Q: What surface of the secondary thiamine-phosphate synthase enzyme from Eubacteriales does this minibinder cover?

Target: MSYFKEFRLHTEKEGAYNITSQISDAISESSIENGIVLIFCPHTTAGLIITENTDHAVTSDLLFGMKSAFPDHKEYKHSEGNSFAHIKSSVTGCQLTIIIDGGWHTLGPWQGIFFMEFDGPRERRYQVKIIEC

Starting binder: NKEEAEEIKKMRKALLPITREMYRDLIEQISEEDSEETKKKLKAQALIVWKMLRALQELARAMAAAQ

Computed backbone of the complex, before any changes:
Amino acid sequence: MSYFKEFRLHTEKEGAYNITSQISDAISESSIENGIVLIFCPHTTAGLIITENTDHAVTSDLLFGMKSAFPDHKEYKHSEGNSFAHIKSSVTGCQLTIIIDGGWHTLGPWQGIFFMEFDGPRERRYQVKIIEC
Amino acid sequence: NKEEAEEIKKMRKALLPITREMYRDLIEQISEEDSEETKKKLKAQALIVWKMLRALQELARAMAAAQ
Repeated sequence: MSYFKEFRLHTEKEGAYNITSQISDAISESSIENGIVLIFCPHTTAGLIITENTDHAVTSDLLFGMKSAFPDHKEYKHSEGNSFAHIKSSVTGCQLTIIIDGGWHTLGPWQGIFFMEFDGPRERRYQVKIIEC
Repeated sequence: NKEEAEEIKKMRKALLPITREMYRDLIEQISEEDSEETKKKLKAQALIVWKMLRALQELARAMAAAQ
């Protein structure tokens, strides 16, 4: 048994978007009690991460740290001039796999799922595939 | 017996979304709270609700294994 859903969101310039509720709702809609959820970001300038969900400063500091570590450079040759966003996306990654046990995700109490925007404002998508196993 | 197992299954199905919503609301409240003292109280409550969610998950697994 499997389930698929695509989500859309409007993003601002670099930002973190908590999507945990959307993933939780998708698990409930799937009726799958045991399995995996795959979350996929089909963009080259955005990414997916699990980090602390109780303090907005954690995601703000991540964005600041990423900006400090991967600034723009005049030597970059990509014609759109956003290589910093592509690098951050590549380092972050474009997918998460989460365990479903007893009809729910197995995230720790302080873990949230975040869509990370590195190049906004943009219209973005992410995809959820849930597979019973 | 079979009747009792069905009642437990129904109760779990009803409680799961309620407990999930309570947890979600607590996490949101913590993230918006400025007082460190109030955050600590909310985190303690969130942990209790999270443990309830884990117990509901374990109950489902135990019931599935018994079939």

A: The binder's two helices lie across the target's stretch from Asp101 to Trp110, mostly loop. They also reach its Asn53 to His56, its Glu33, and a helix bearing Ser21, Ser24, Asp25 and Ser28. All structures and binding outcomes here come from models, not measurements.

Q: The first step makes two binder replacements, I27Y and Q57K. What happens?

A: Binder Ile27 rests on target Asn53 and Trp110, while binder Gln57 hydrogen-bonds to the target backbone at Asp101, Trp104 and His105. The pair is predicted to weaken binding and is dropped. No reliable pose emerges, but lysine cannot both donate and accept hydrogen bonds as glutamine does, and tyrosine may be too bulky.

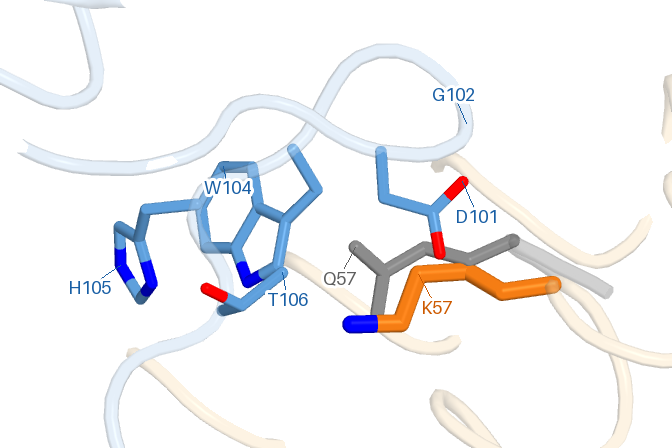
Q57K beside target Asp101, Trp104 and His105, with the old side chain gray, the new one orange and target residues blue. These views use one predicted model apiece and draw its polar contacts as dashes; only those that persist from model to model count as bonds in the text.

Q: What about R12K, R20I and S31H?

A: Binder Arg12 forms a salt bridge with target Glu33. Binder Arg20 touches target Ser24, Asp25, Ser28 and Trp104, and binder Ser31 meets target Thr54 and His56. The variant scores level with the start, which remains the working design. The lysine preserves the bridge, the isoleucine keeps only Trp104, and the histidine only His56. Arg20's polar links may be dispensable, or offset by small gains elsewhere.

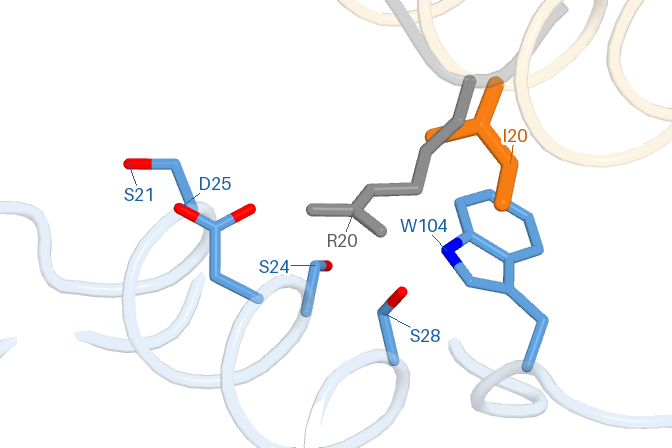
R20I with target Ser24, Asp25, Ser28 and Trp104.

Q: And K43H with L53F?

A: Binder Lys43 lies against target Trp110, and binder Leu53 against target Trp104. This version scores below the working design and is set aside. Its placement is uncertain, though rigid rings may fit these tryptophans less well than flexible chains do.

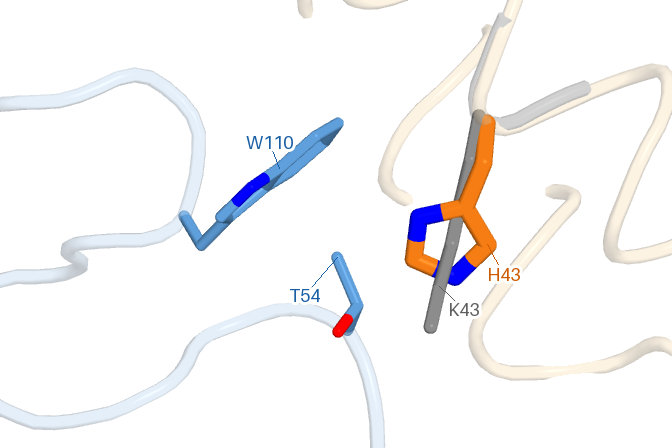
K43H near target Thr54 and Trp110.

Q: How do R24E and K39R fare?

A: Binder Arg24 touches target Ser21 and pairs with target Asp25, while binder Lys39 has no lasting partner. Together the replacements are predicted to strengthen binding, and both are kept. Binder Glu24 hydrogen-bonds to target Ser24, and binder Arg39 to the backbone of target Thr54. These bonds apparently outweigh the lost salt bridge, though neither replacement can be credited alone.

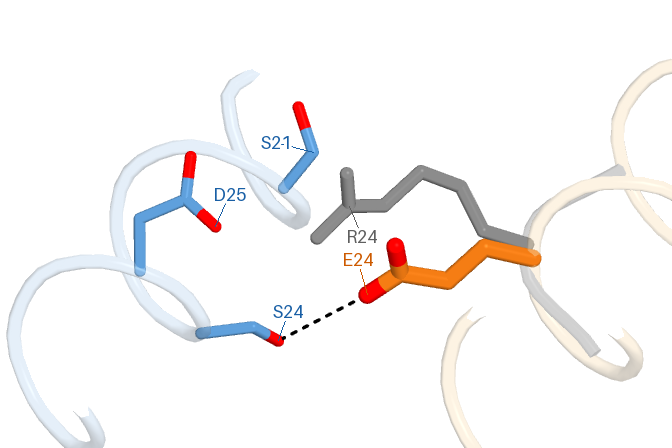
R24E with target Ser21, Ser24 and Asp25.

Q: What comes of I30T and V49T?

A: Binder Ile30 touches target Thr54, and binder Val49 has no steady target contact. The result scores above the working design and takes its place. Binder Thr30 still meets Thr54, and binder Thr49 stays off the interface. Both sites become more polar, but the contacts do not explain the gain.

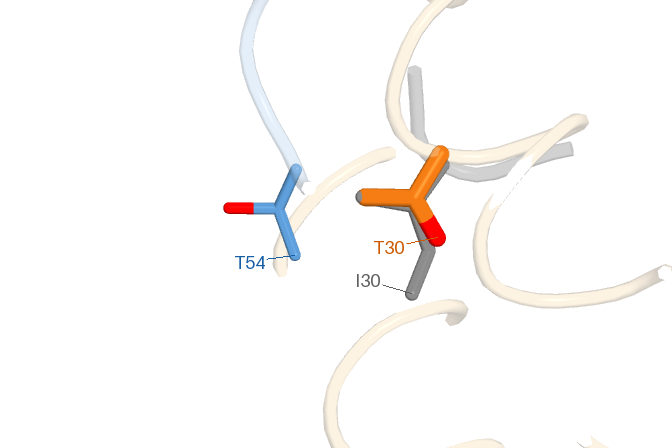
I30T beside target Thr54.

Q: Suppose T30I restores the isoleucine, alongside S31V?

A: Binder Thr30 and Ser31 both touch target Thr54, and the serine also meets target His56. Predicted binding is essentially unchanged, so neither is adopted. The isoleucine keeps Thr54 and the valine adds target Asp55, suggesting that this edge tolerates modest nonpolar groups.

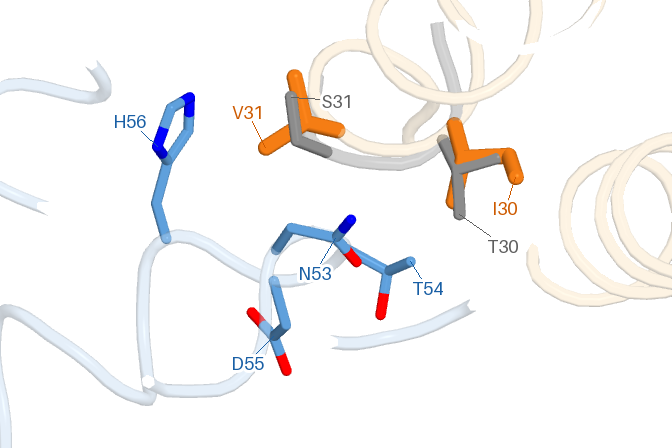
S31V and T30I with target Asn53, Thr54, Asp55 and His56.

Q: What do L16I and L47M do?

A: In the working design, binder Leu16 sits on target Gly103, and binder Leu47 on target Pro109 and Trp110. The pair is predicted to diminish binding and is discarded. The methionine keeps both partners, but the isoleucine only grazes target Gly102, and binder Gln57 loses its bond to target His105. Branching nearer the backbone may cost isoleucine the reach that leucine has.

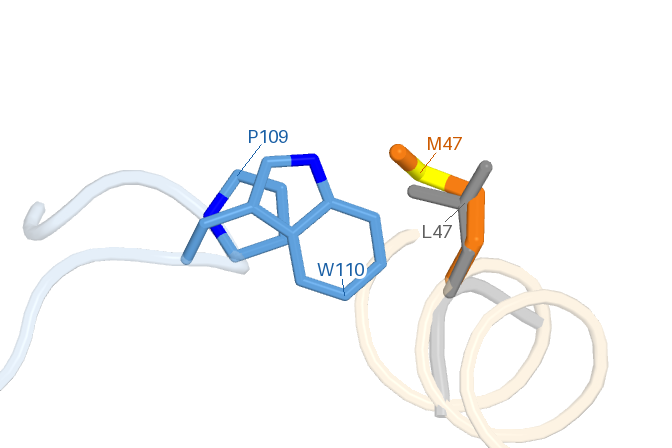
L47M against target Pro109 and Trp110.

Q: And S31V combined with R12Q?

A: Binder Ser31 meets target Thr54 and His56, while binder Arg12 binds target Glu33 and the Gly102 backbone. This scores about even with the working design, which stays. The valine again adds Asp55, and the glutamine just brushes Gly102. Neighbouring binder Lys13 takes over the bridge to Glu33, perhaps cushioning the loss.

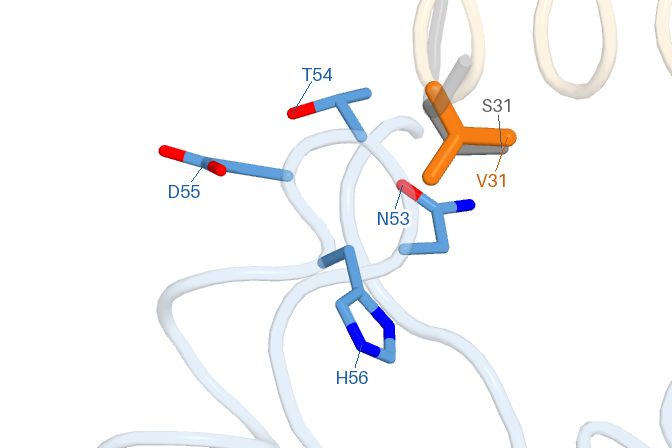
S31V with target Thr54, Asp55 and His56.

Q: How about L16K with T30N?

A: Binder Leu16 covers target Gly103, and binder Thr30 touches target Thr54. These replacements are predicted to weaken binding and are not kept. The lysine bonds to the Gly103 backbone and touches target Trp104, but the asparagine hardly reaches Thr54. Binder Arg20 and Glu24 both lose hydrogen bonds to target Ser24, so the new contacts may come at the expense of the first helix's fit.

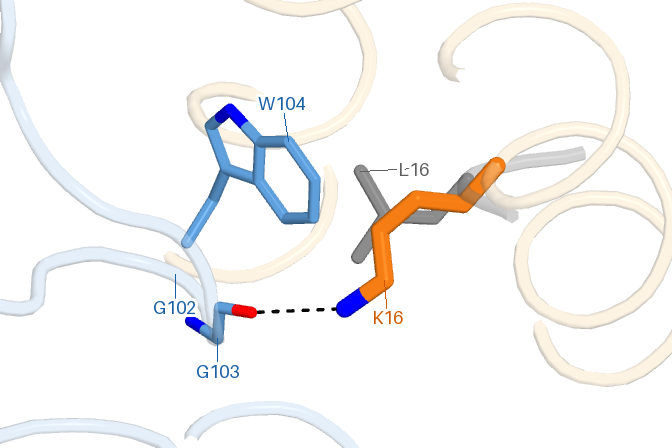
L16K near target Gly102, Gly103 and Trp104.

Q: What follows from R20P, I27V, E32Q and K43I?

A: Binder Arg20 spans target Ser24, Asp25 and Trp104, and binder Ile27 and Lys43 flank target Trp110. Binder Glu32 only skims target His56. The variant scores far below the working design and is rejected, with no dependable pose. Proline is a likely culprit because it disrupts helical hydrogen bonding, while isoleucine at that position was tolerated. The other three replacements may contribute.

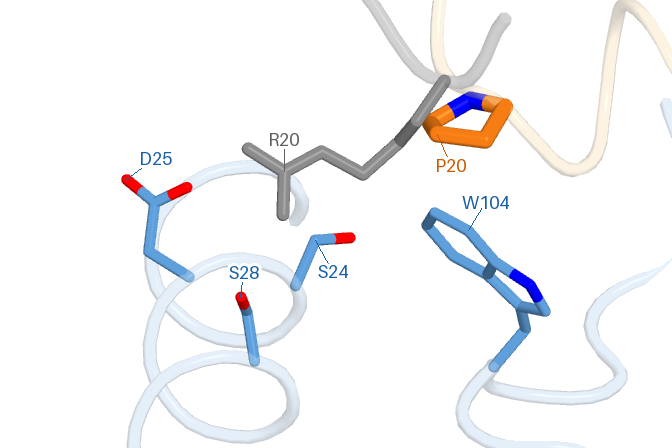
R20P with target Ser24, Asp25, Ser28 and Trp104.

Q: What if L16I comes with R39E?

A: Binder Leu16 rests on target Gly103. Binder Arg39 bonds to the target's Thr54 backbone and forms a salt bridge with its Asp55. The combination is predicted to diminish binding, so the working design stands. The glutamate makes only glancing contact with Thr54 and is probably repelled by Asp55. The isoleucine again leaves Gly103, and binder Gln57 loses two backbone bonds, so charge may be only part of the reason.

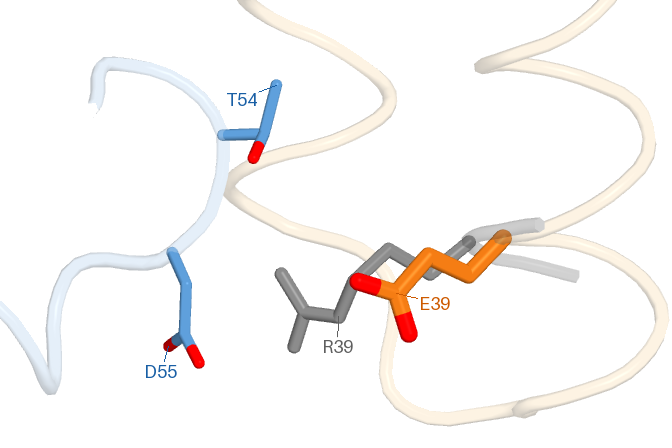
R39E beside target Thr54 and Asp55.

Q: And E24R, T30I, S31V and R39K together?

A: Binder Glu24 contacts target Ser21 and Ser24, while binder Thr30, Ser31 and Arg39 gather around target Thr54. The set scores below the working design and is dropped. Binder Arg24 regains target Asp25, the isoleucine and valine touch Thr54, and binder Lys39 finds no steady partner. Since T30I with S31V was neutral, the loss points to the two reversions at binder positions 24 and 39.

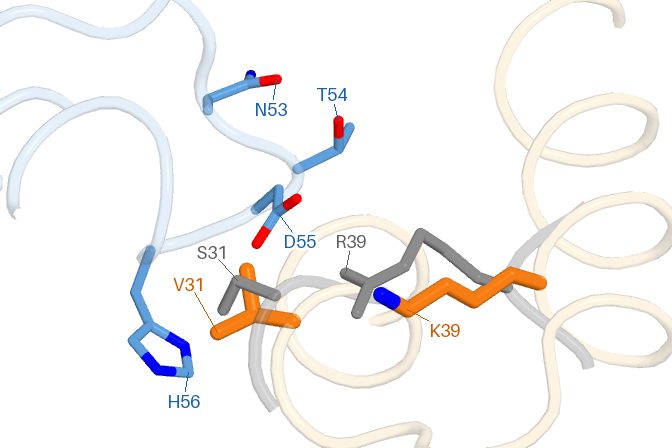
S31V and R39K with target Thr54, Asp55 and His56.

Q: What is the effect of W50M, L53F and R61S?

A: Binder Trp50 lies over target Gly108 and Pro109 and bonds to the target's Leu107 backbone. Binder Leu53 touches target Trp104, and binder Arg61 pairs with target Asp101. The trio is predicted to weaken binding greatly and is abandoned. No trustworthy pose results. Methionine lacks tryptophan's broad ring and hydrogen-bond donor, serine lacks arginine's charge, and L53F has featured in a loss before, so any of them could matter.

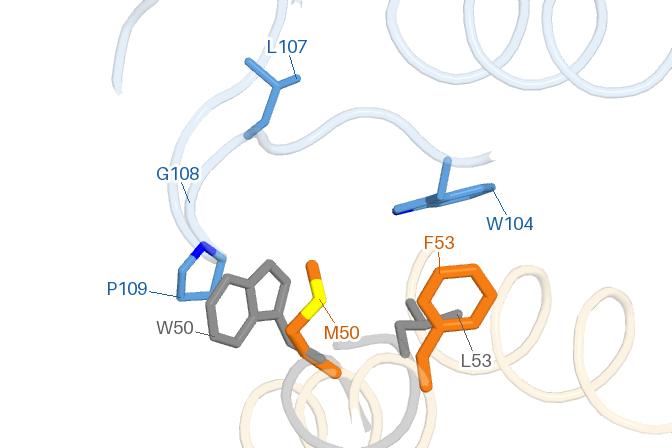
W50M and L53F with target Trp104, Leu107, Gly108 and Pro109.

Q: What about A46V and R54H?

A: Binder Ala46 lightly touches target Trp110, as binder Arg54 does target His105 and Thr106. The pair scores below the working design and is left out. The valine now presses on Trp110, but binder Ile27 loses that contact, and the histidine has no steady partner. The added bulk may displace existing packing.

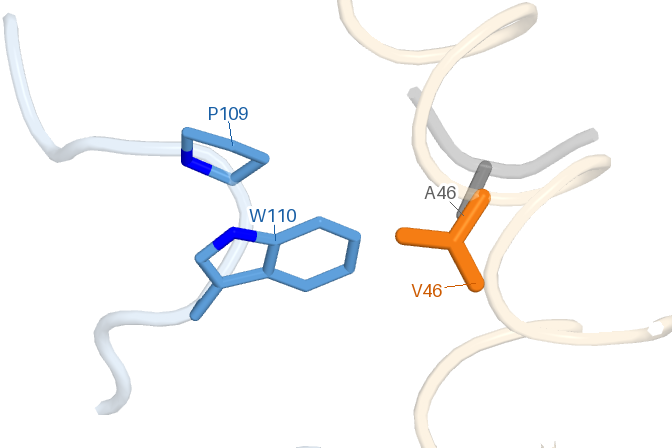
A46V next to target Pro109 and Trp110.

Q: How do S31A, E32D and L47Y turn out?

A: Binder Ser31 meets target Thr54 and His56, binder Glu32 grazes His56, and binder Leu47 covers target Pro109 and Trp110. The three are predicted to boost binding and join the working design. The alanine and tyrosine keep their predecessors' partners, and the shorter aspartate hydrogen-bonds to His56. Alanine favors helices, and an aromatic ring suits proline and tryptophan, so all three could contribute.

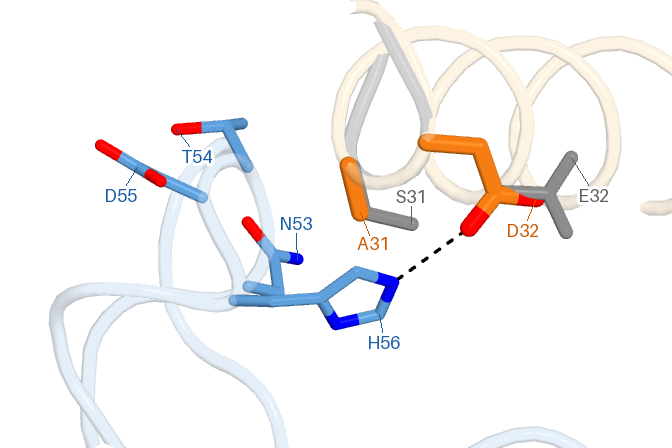
S31A and E32D with target Thr54, Asp55 and His56.

Q: And R12L, A31V and Q57F?

A: Binder Arg12 pairs with target Glu33, binder Ala31 touches target Thr54 and His56, and binder Gln57 makes three bonds to the target's backbone. Binding is predicted to weaken sharply, and none is retained. The leucine loses contact, and the valine keeps its partners, though binder Asp32 loses its bond to His56. The phenylalanine lies on target Gly102 to Trp104 without hydrogen bonds. That seems the likeliest cause, since losing Arg12 and placing valine at 31 were tolerated earlier.

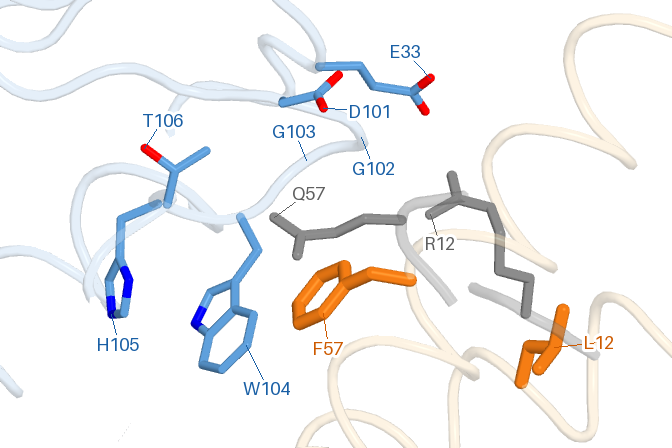
Q57F and R12L with target Glu33 and Asp101 through Thr106.

Q: What do P17A, D25S, Q45E and M63I bring?

A: None of these four binder residues steadily touches the target. The variant scores above the working design and replaces it. The new residues also stay off the interface, so contacts offer no explanation. Removing a proline may steady the first helix, but that replacement is not isolated.

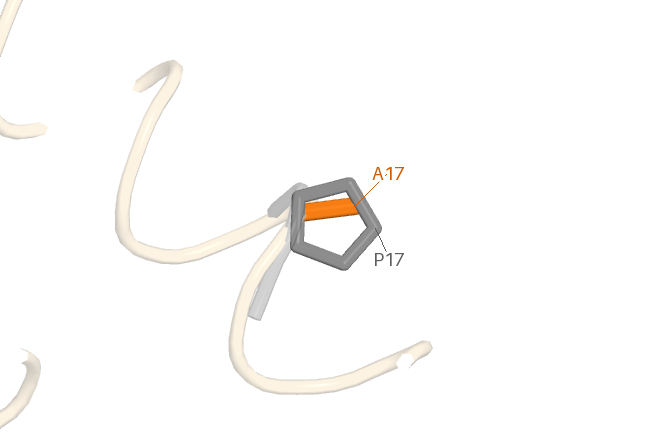
P17A, with no target residue close enough to be drawn.

Q: Which design is best overall?

A: That last one, which scores far above the start and has a confidently modelled interface. It carries P17A, R24E, D25S, I30T, S31A, E32D, K39R, Q45E, L47Y, V49T and M63I.

Final binder: NKEEAEEIKKMRKALLAITREMYESLIEQTADEDSEETRKKLKAEAYITWKMLRALQELARAIAAAQ

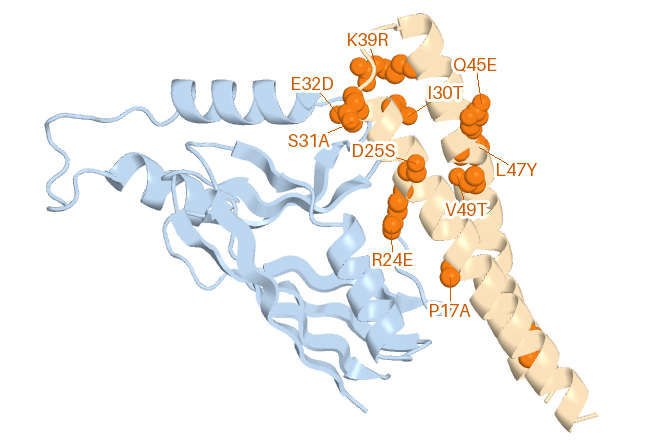
The final complex, with the target pale blue, the binder pale orange and side chains that differ from the start as orange spheres.

Q: So what does this target want from a binder?

A: The predictions favor nonpolar and aromatic side chains over the target's Gly103, Trp104, Pro109 and Trp110, supplied by binder Leu16, Tyr23, Ile27, Tyr47, Trp50 and Leu53. They also favor hydrogen bonds to that loop's backbone, especially from binder Gln57.

Around the rim, they favor binder Glu24 by target Ser24, binder Arg39 by target Thr54 and Asp55, and a small binder residue at 31 with Asp32 by target His56. Positive binder side chains meet the target's Glu33, Asp25 and Asp101, though the bridges from binder Arg12 and Arg20 appear replaceable.

On the binder, they disfavor proline within the first helix, a negative charge at 39, extra bulk at 46 or 53, and replacing Leu16, Trp50 or Gln57. Every step combines replacements, so each single-position preference remains an inference.